This is about binding a MaoC family dehydratase from Pseudomonadota with a nanobody; residue numbers simply count along each chain as shown.

Target: MKAGDVIGPVKVDGIPTQTIRAWSGFLADPNPIHLDPAAVAAIGLGNQVISQGPLNLAIVMNLLTSNLGKVQIEQLESRFVGNVFAAEPLIAQGRICAVENDRVTCEATLEAEGRGPVITCTATLRVVP

Starting nanobody: QVQLQESGGGLVQPGGSLTLSCAASGYTDSIDFTGWFRQAPGKENEGVAAIRIKTGIKTYADSVKGRFTISRDNAKDTVYLRMNSLKPEDTAIYYCASFIEDYREGLLTIYWGQGTQVTVSS

The predicted pose of the binder on its target:
């Protein structure tokens, strides 16, 4: 792998509501926008629950680890630029920015199909023997 | 920056016990949440147990409730996972991850350790 290499794009099935609920429990995040469509409707964002940032980043992690061989993620830094709704199809893609010995730096995005980017991310990875 | 180092993995028989450690160094005052995750061959990462640093709230996956205990030593910036009654299906690489949340900037930073192998085999 080398700087400039493209990762994906990969189409990702929408996240089931049940998965979003389980992650709310694990993260100890009781925000009702993750649990109750009425709470989302009350703030004018439609009638589907909203996925958590860490869950959305798990999709990015899967893109990187599935496409780059034996790597271990050391750091993810992300900016949330839009909401991800339950069942919404997504597109994950990335690019290798730098390779230095066993250290790899990547950029990645998660896009909502038809709505544009929802997450931008920078990742630092280590190549594992 | 934050560095995480796991230790305490190994080979153990079914029904046995292990304790994993996740030692954090660097700018650890910013950490909001630390969790243990595991990945078995051919499977996705699974959250195992987690602790909210400020509140002390602990959470567990259903598959490990009653068998695993997460705890934190504040003086050493170390989070532990005590694993009892281990089963072959607990075999995985175990990673700790620490989350820094900055909601003013819409930012989330996650630091991961290198992982420690746990093998439960007769």
């Amino acid at each position: 792998m080398k700087a400039g290499d493209v990762i994906g794009p990969v189409k990702v099935d929408g996240i089931p509501t049940q998965t979003i609920r389980a992650w709310s429990g694990f993260l100890a995040d009781p925000n009702p926008i993750h649990l109750d469509p009425a709470a989302v409707a009350a703030i004018g964002l439609g009638n589907q629950v909203i996925s958590q940032g860490p869950l959305n980043l798990a999709i990015v992690m899967n893109l990187l680890t599935s496409n780059l061989g034996k790597v271990q993620i050391e750091q993810l830094e992300s900016r949330f630029v839009g909401n991800v709704f339950a069942a919404e199809p997504l597109i994950a893609q990335g690019r290798i920015c730098a390779v230095e010995n066993d250290r790899v730096t990547c950029e990645a995005t998660l896009e909502a199909e038809g709505r544009g980017p929802v997450i931008t991310c920078t990742a630092t990875l280590r190549v594992v023997p | 920056q934050v560095q995480l180092q796991e230790s305490g993995g190994g080979l153990v028989q079914p029904g046995g016990s292990l304790t994993l450690s996740c030692a954090a160094s660097g700018y650890t005052d910013s950490i909001d949440f630390t969790g243990w995750f595991r990945q078995a061959p051919g499977k996705e990462n699974e959250g195992v147990a987690a602790i909210r640093i400020k509140t002390g709230i602990k959470t567990y996956a259903d598959s490990v409730k009653g068998r695993f205990t997460i705890s934190r030593d504040n003086a050493k910036d170390t989070v532990y996972l005590r694993m009892n009654s281990l089963k072959p299906e607990d075999t995985a690489i175990y990673y700790c991850a620490s989350f820094i949340e900055d909601y003013r900037e819409g930012l989330l930073t996650i630091y991961w350790g290198q992982g420690t192998q746990v093998t439960v085999s007769s």

Every structure and every effect on binding described here came out of a structure prediction model's view of the interface, and nothing was measured at the bench.

The first candidate carried one edit to the starting design, which served as the first reference. Mutant: threonine 59 to phenylalanine; predicted classification: strongly affinity-reducing. Thr59 sits in CDR2, where its side chain hydrogen-bonded to the backbone of the target's Phe26 and rested against Phe26 and Ala28. With Phe59 the model no longer placed the residue reliably, so there are no new contacts to read. A likely reason is that phenylalanine is much bulkier and cannot make the side-chain hydrogen bond. The reference stayed as it was.

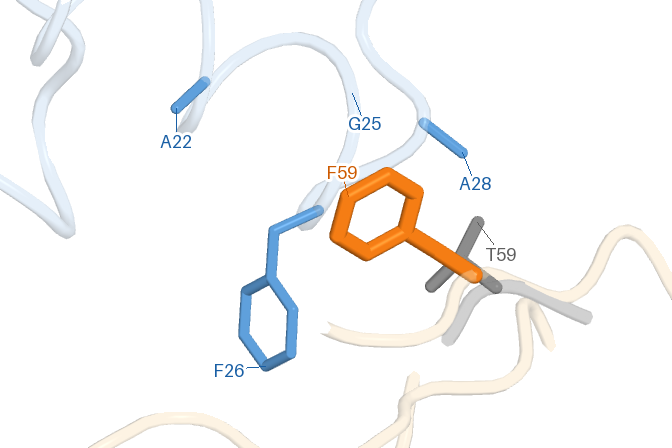
Threonine 59 to phenylalanine, with the old side chain in gray, the new one in orange, and target residues Ala22, Gly25, Phe26 and Ala28 in blue. In every panel, a dashed line is a polar contact in that particular model; the discussion ignores those that don't recur across predictions.

Next came isoleucine 110 to leucine, near the end of CDR3. This edit in the binder was expected to raise affinity for the target. Ile110 had packed on the target's Leu57 while its backbone paired with the backbone of Leu76. Leu110 kept that pairing, but its side chain now leaned on Leu76 instead of Leu57. Elsewhere, the binder's Leu108 picked up Gly53 and its Gln114 picked up Gln72. Both side chains are greasy and equal in size, so the gain may come from the altered branching, though the contacts don't settle it. Leu110 went into the reference.

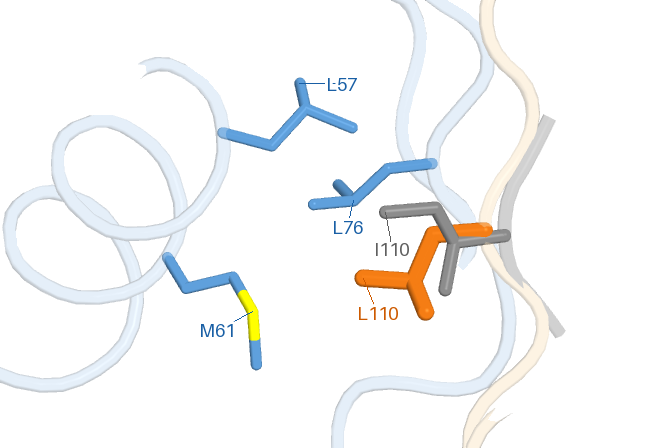
Isoleucine 110 to leucine, shown with target residues Leu57, Met61 and Leu76.

The following candidate paired two CDR3 edits, glycine 106 to arginine and threonine 109 to isoleucine. The computed verdict on the pair was improved binding. Gly106 had offered only its backbone, paired with the backbone of the target's Phe80; Arg106 kept that and laid its side chain against Phe80. Thr109 had touched Gln75, and Ile109 touched both Gln75 and Glu77. The neighboring Leu107 also gained contact with Glu77. Larger side chains probably covered more of the target here, but the two edits arrived together, so neither can claim the gain. Both joined the reference.

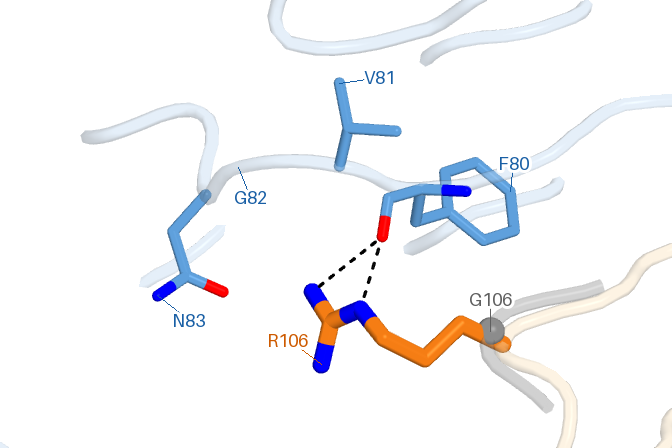
Glycine 106 to arginine, shown with target residues Phe80, Val81, Gly82 and Asn83.

Another pair followed in the same loop: arginine 106 to valine and leucine 110 to valine. Carrying them, the modelled complex with the target appeared much less stable than the reference. Val106 still paired with Phe80 through its backbone and still packed on it. Val110 held its backbone pairing with Leu76 but lost the side-chain packing there, and the binder's Phe33, over in CDR1, let go of Phe26. Valine is shorter than leucine, which may explain the lost packing at 110, though the pair can't be split. The reference kept Arg106 and Leu110.

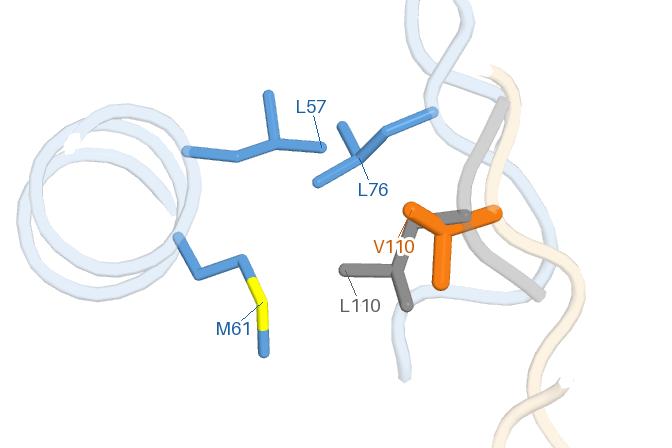
Leucine 110 to valine, shown with target residues Leu57, Met61 and Leu76.

Then threonine 59 to leucine was combined with leucine 108 to proline. Predicted binding to the target after these edits: reduced by a wide margin, tentatively. Thr59 brought the contacts with Phe26 and Ala28 described above. Leu108, in CDR3, packed on Gly53, Pro54, Leu57 and Phe80, and its backbone hydrogen-bonded to Ser78. Neither replacement was placed with confidence. Proline has no backbone N–H to give to a hydrogen bond, which could have upset the contact with Ser78, but the leucine at 59 may be equally to blame. Neither edit was kept.

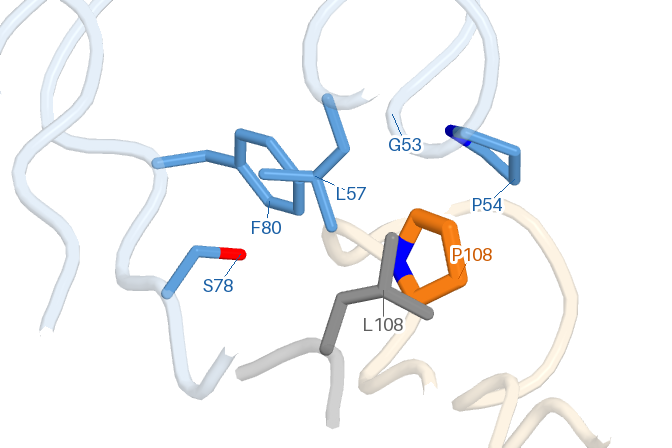
Leucine 108 to proline, with the variant laid onto the earlier design's pose, shown with target residues Gly53, Pro54, Leu57, Ser78 and Phe80.

The next candidate had three edits. Mutant: threonine 55 to serine, glutamate 101 to aspartate and leucine 110 to glutamate; predicted classification: affinity-enhancing. Residues 55 (CDR2) and 101 (CDR3) had no lasting contact with the target before or after. Glu110 kept both the backbone pairing and the packing on Leu76, and added packing on Leu57. Glutamate is long enough to lie along greasy neighbors while its charged end stays in water, which may be what happened here. Position 110 is the only one of the three with contacts to show, yet the edits were never separated. All three entered the reference.

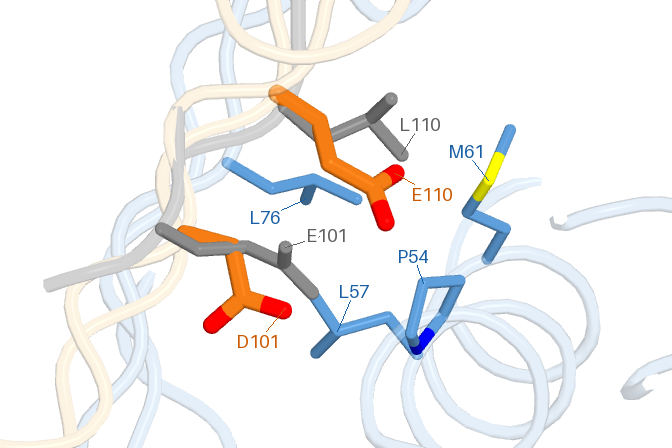
Leucine 110 to glutamate and glutamate 101 to aspartate, shown with target residues Pro54, Leu57, Met61 and Leu76.

Leucine 107 to isoleucine, also in CDR3, was tried alone. This edit in the binder was expected to lower affinity for the target. Leu107 had packed on Glu77 and Arg79; Ile107 kept only Arg79. Phe33 also lost its contact with Phe26, some distance away. The two side chains are the same size, so the difference probably lies in shape, with isoleucine branching closer to the backbone. Leu107 stayed in the reference.

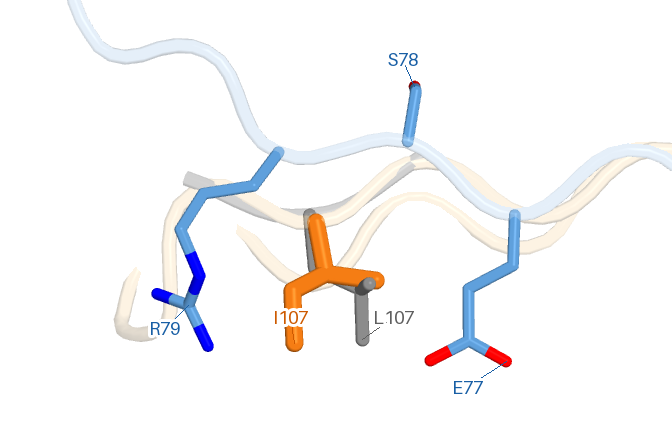
Leucine 107 to isoleucine, shown with target residues Glu77, Ser78 and Arg79.

A triple came after that: phenylalanine 33 to asparagine, threonine 59 to glycine and leucine 108 to isoleucine. The computed verdict on the set was reduced binding. Phe33 had packed on Phe26 and Leu27, while Asn33 made no lasting contact. Gly59 only grazed Gly25, Phe26 and Ala28, and with no side chain it could not make threonine's hydrogen bond. Ile108 held its backbone bonds to Ser78 and most of its packing but lost Pro54. Arg52's side-chain bond moved from the backbone of Leu27 to that of Ala28. The loss probably reflects the thinner contact around Phe26, though no single edit can be singled out. The reference didn't change.

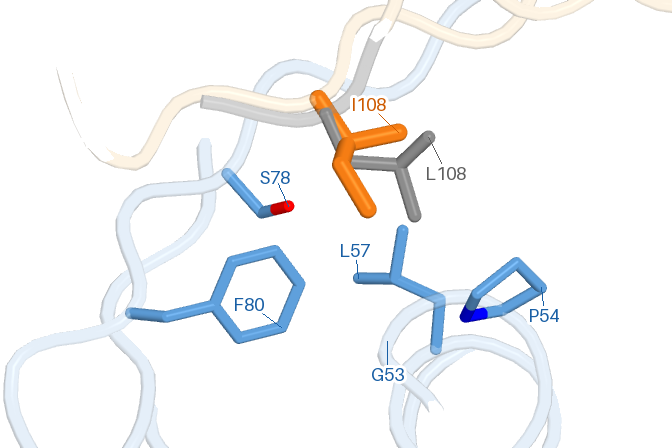
Leucine 108 to isoleucine, shown with target residues Gly53, Pro54, Leu57, Ser78 and Phe80.

Tyrosine 103 to arginine was a single edit higher up CDR3. Carrying it, the modelled complex with the target appeared about as stable as the reference. Neither Tyr103 nor Arg103 made a lasting contact with the target, so there was presumably little to win or lose. Tyr103 was retained.

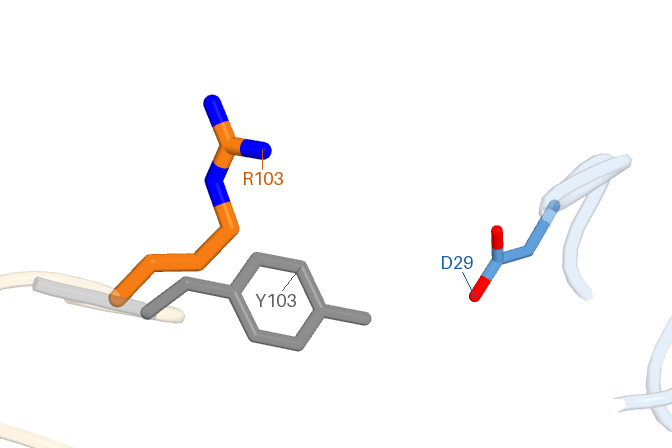
Tyrosine 103 to arginine, shown with target residue Asp29.

Three edits then went in together: phenylalanine 33 to glycine, threonine 59 to asparagine and phenylalanine 99 to tyrosine. Predicted binding to the target after these edits: heavily reduced, tentatively. In the reference, Phe33 covered Phe26 and Leu27, Thr59 bonded to the backbone of Phe26, and Phe99, in CDR3, packed on Pro54. None of the three replacements was placed reliably. Glycine takes away the whole aromatic side chain at 33, a plausible part of the trouble, but the contacts can't apportion the loss. The reference kept all three original residues.

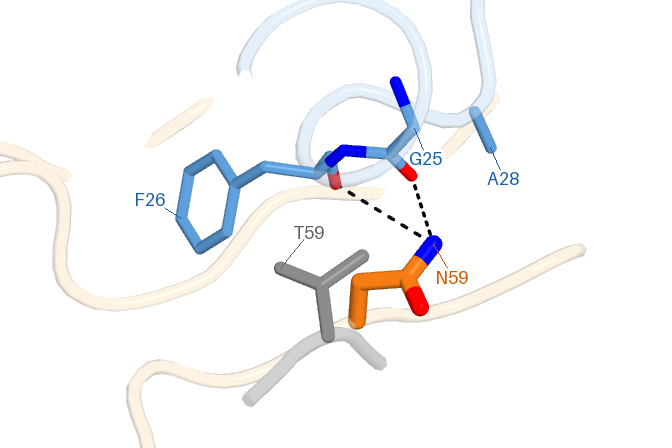
Threonine 59 to asparagine, shown with target residues Gly25, Phe26 and Ala28.

Mutant: arginine 52 to isoleucine, leucine 107 to phenylalanine and isoleucine 109 to valine; predicted classification: strongly affinity-reducing. Arg52, in CDR2, had used its side chain to hydrogen-bond the backbone of Leu27. Ile52 packed on Ala28 instead. Phe107 still touched Glu77 and Arg79, and Val109 still touched Gln75 and Glu77, but Phe33 lost Phe26. Isoleucine's side chain cannot hydrogen-bond, so the missing bond at 52 is a reasonable suspect, no more than that with three edits in play. None was carried forward.

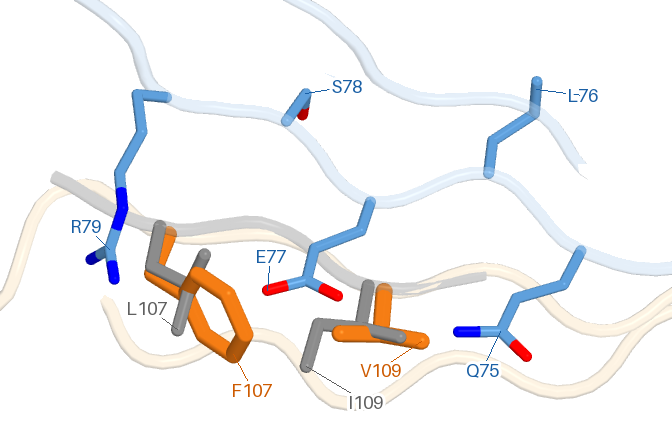
Leucine 107 to phenylalanine and isoleucine 109 to valine, shown with target residues Gln75, Leu76, Glu77, Ser78 and Arg79.

Next, tyrosine 103 to histidine was joined with glutamate 110 to aspartate. These edits in the binder were expected to lower affinity for the target by a large margin. His103 made no lasting contact, just like Tyr103. Asp110 kept its backbone pairing and packing with Leu76 but lost Leu57. Phe33 dropped Phe26, and Leu108 lost one of its backbone hydrogen bonds to Ser78. Aspartate has the same charge as glutamate on a shorter chain, so reach may be the issue. Glu110 and Tyr103 remained in the reference.

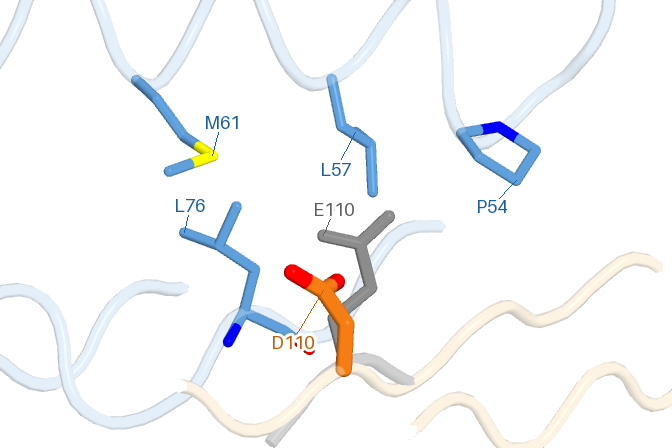
Glutamate 110 to aspartate, shown with target residues Pro54, Leu57, Met61 and Leu76.

Tyrosine 103 to asparagine was then tested by itself. The computed verdict was unchanged binding. Asn103, like the tyrosine before it, had no lasting contact with the target, which fits the flat result. The reference kept its tyrosine.

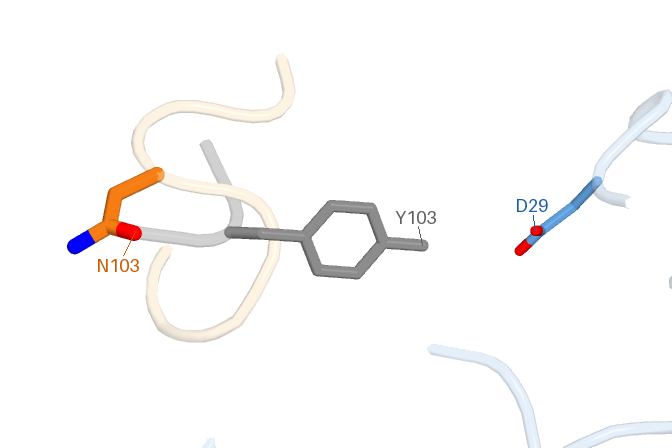
Tyrosine 103 to asparagine, shown with target residue Asp29.

Another candidate combined tyrosine 103 to arginine with glutamate 110 to isoleucine. Carrying both, the modelled complex with the target appeared far less stable than the reference. Ile110 kept Leu57 and the backbone pairing with Leu76 but lost its side-chain packing on Leu76. Since Arg103 alone had made almost no difference, the drop points mainly to position 110. Swapping a charged side chain for a purely greasy one probably suits this spot poorly. Glu110 stayed.

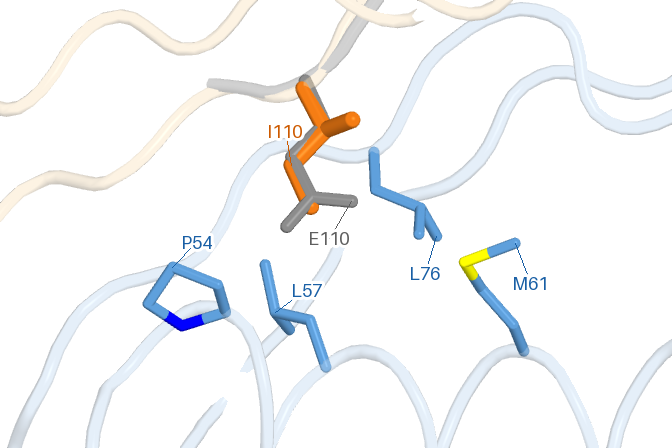
Glutamate 110 to isoleucine, shown with target residues Pro54, Leu57, Met61 and Leu76.

Arginine 106 to tryptophan was a lone edit. Predicted binding to the target after it: unchanged, tentatively. In the current reference Arg106 held Phe80 only by backbone pairing. Trp106 kept that and added packing on Phe80, as a large aromatic can, but the extra contact brought no predicted benefit, and the contacts don't say why. Arg106 was kept.

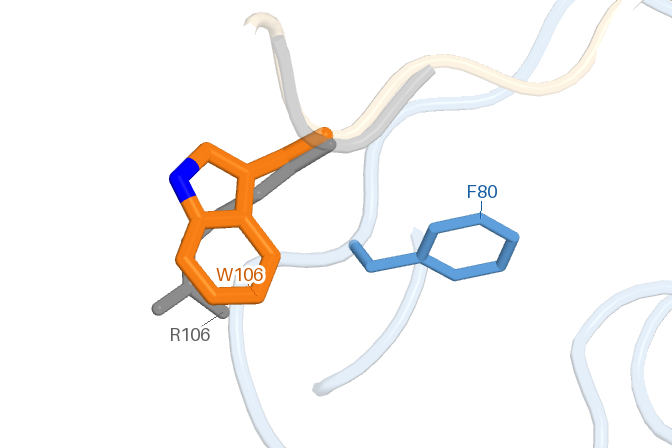
Arginine 106 to tryptophan, shown with target residue Phe80.

Mutant: phenylalanine 33 to leucine and glutamate 110 to isoleucine; predicted classification: strongly affinity-reducing. Leu33 still packed on Leu27 but not on Phe26, perhaps because it is smaller than phenylalanine. Ile110 again kept Leu57 and the backbone pairing while losing its packing on Leu76. That isoleucine had already accompanied a large predicted loss, so how much Leu33 added is unclear. The reference was untouched.

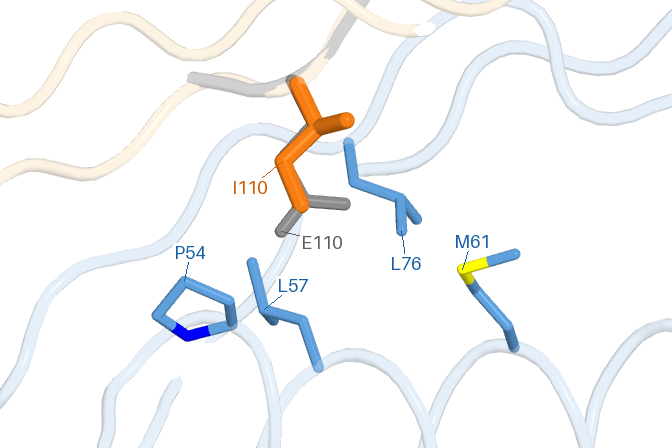
Glutamate 110 to isoleucine, from the candidate that also carried phenylalanine 33 to leucine, shown with target residues Pro54, Leu57, Met61 and Leu76.

Isoleucine 109 to valine was tried on its own. This edit in the binder was expected to lower affinity for the target. Val109 touched the same residues as Ile109, Gln75 and Glu77, so the list of contacts doesn't explain the drop. Valine is slightly smaller and may simply fill the spot less well. Ile109 stayed.

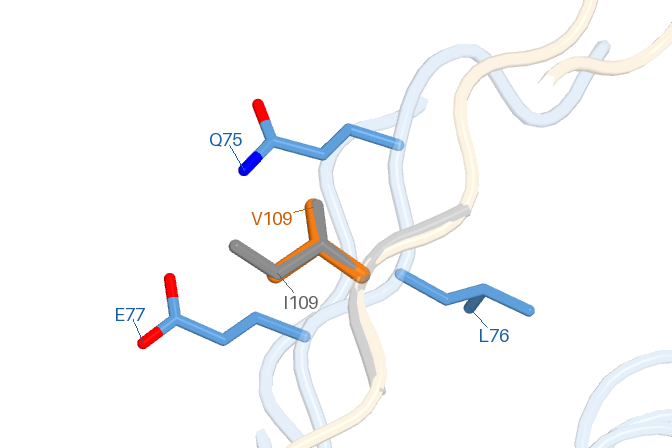
Isoleucine 109 to valine, shown with target residues Gln75, Leu76 and Glu77.

The overall best was therefore the reference set by the serine 55, aspartate 101 and glutamate 110 candidate, which also carried Arg106 and Ile109. Its predicted binding was far better than that of the starting design, with a confidently modelled interface.

Best design: QVQLQESGGGLVQPGGSLTLSCAASGYTDSIDFTGWFRQAPGKENEGVAAIRIKSGIKTYADSVKGRFTISRDNAKDTVYLRMNSLKPEDTAIYYCASFIDDYRERLLIEYWGQGTQVTVSS

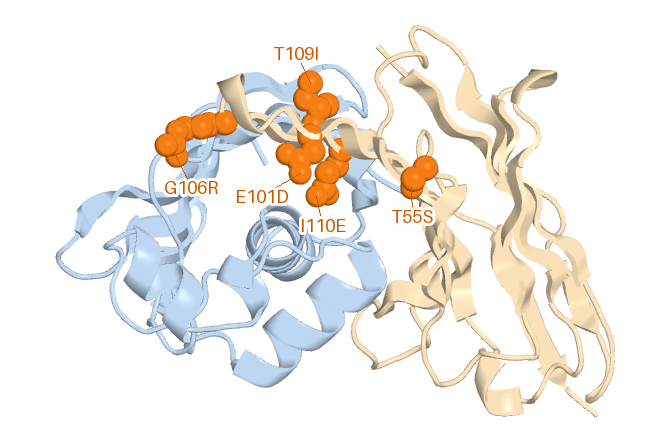
The whole final complex, with the target in pale blue, the binder in pale orange, and the side chains that differ from the start as orange spheres.

As for what this target wants, the predictions favor a CDR3 that pairs along the target strand from Glu74 to Phe80, with greasy side chains filling in around it. Leucine looks best at 108, over Gly53, Pro54, Leu57 and Phe80; proline and isoleucine there appeared only in losing combinations. Leucine at 107 and isoleucine at 109 each beat a close relative in a single-edit test. Position 110 favors glutamate, long and charged; aspartate, isoleucine and valine all came with large losses, though always beside another edit.

On the Phe26 and Leu27 side, keep a small side chain that can hydrogen-bond at 59. Phenylalanine failed there alone, while leucine, glycine and asparagine failed in company. An aromatic at 33 and arginine at 52 also look worth keeping, on evidence from combined edits only. Position 106 seems tolerant, with arginine and tryptophan about equal, and 103 accepted arginine or asparagine without much change. So the predictions favor spending effort on the strand-pairing stretch and the Phe26 patch, and avoiding bulk at 59 or a shortened side chain at 110.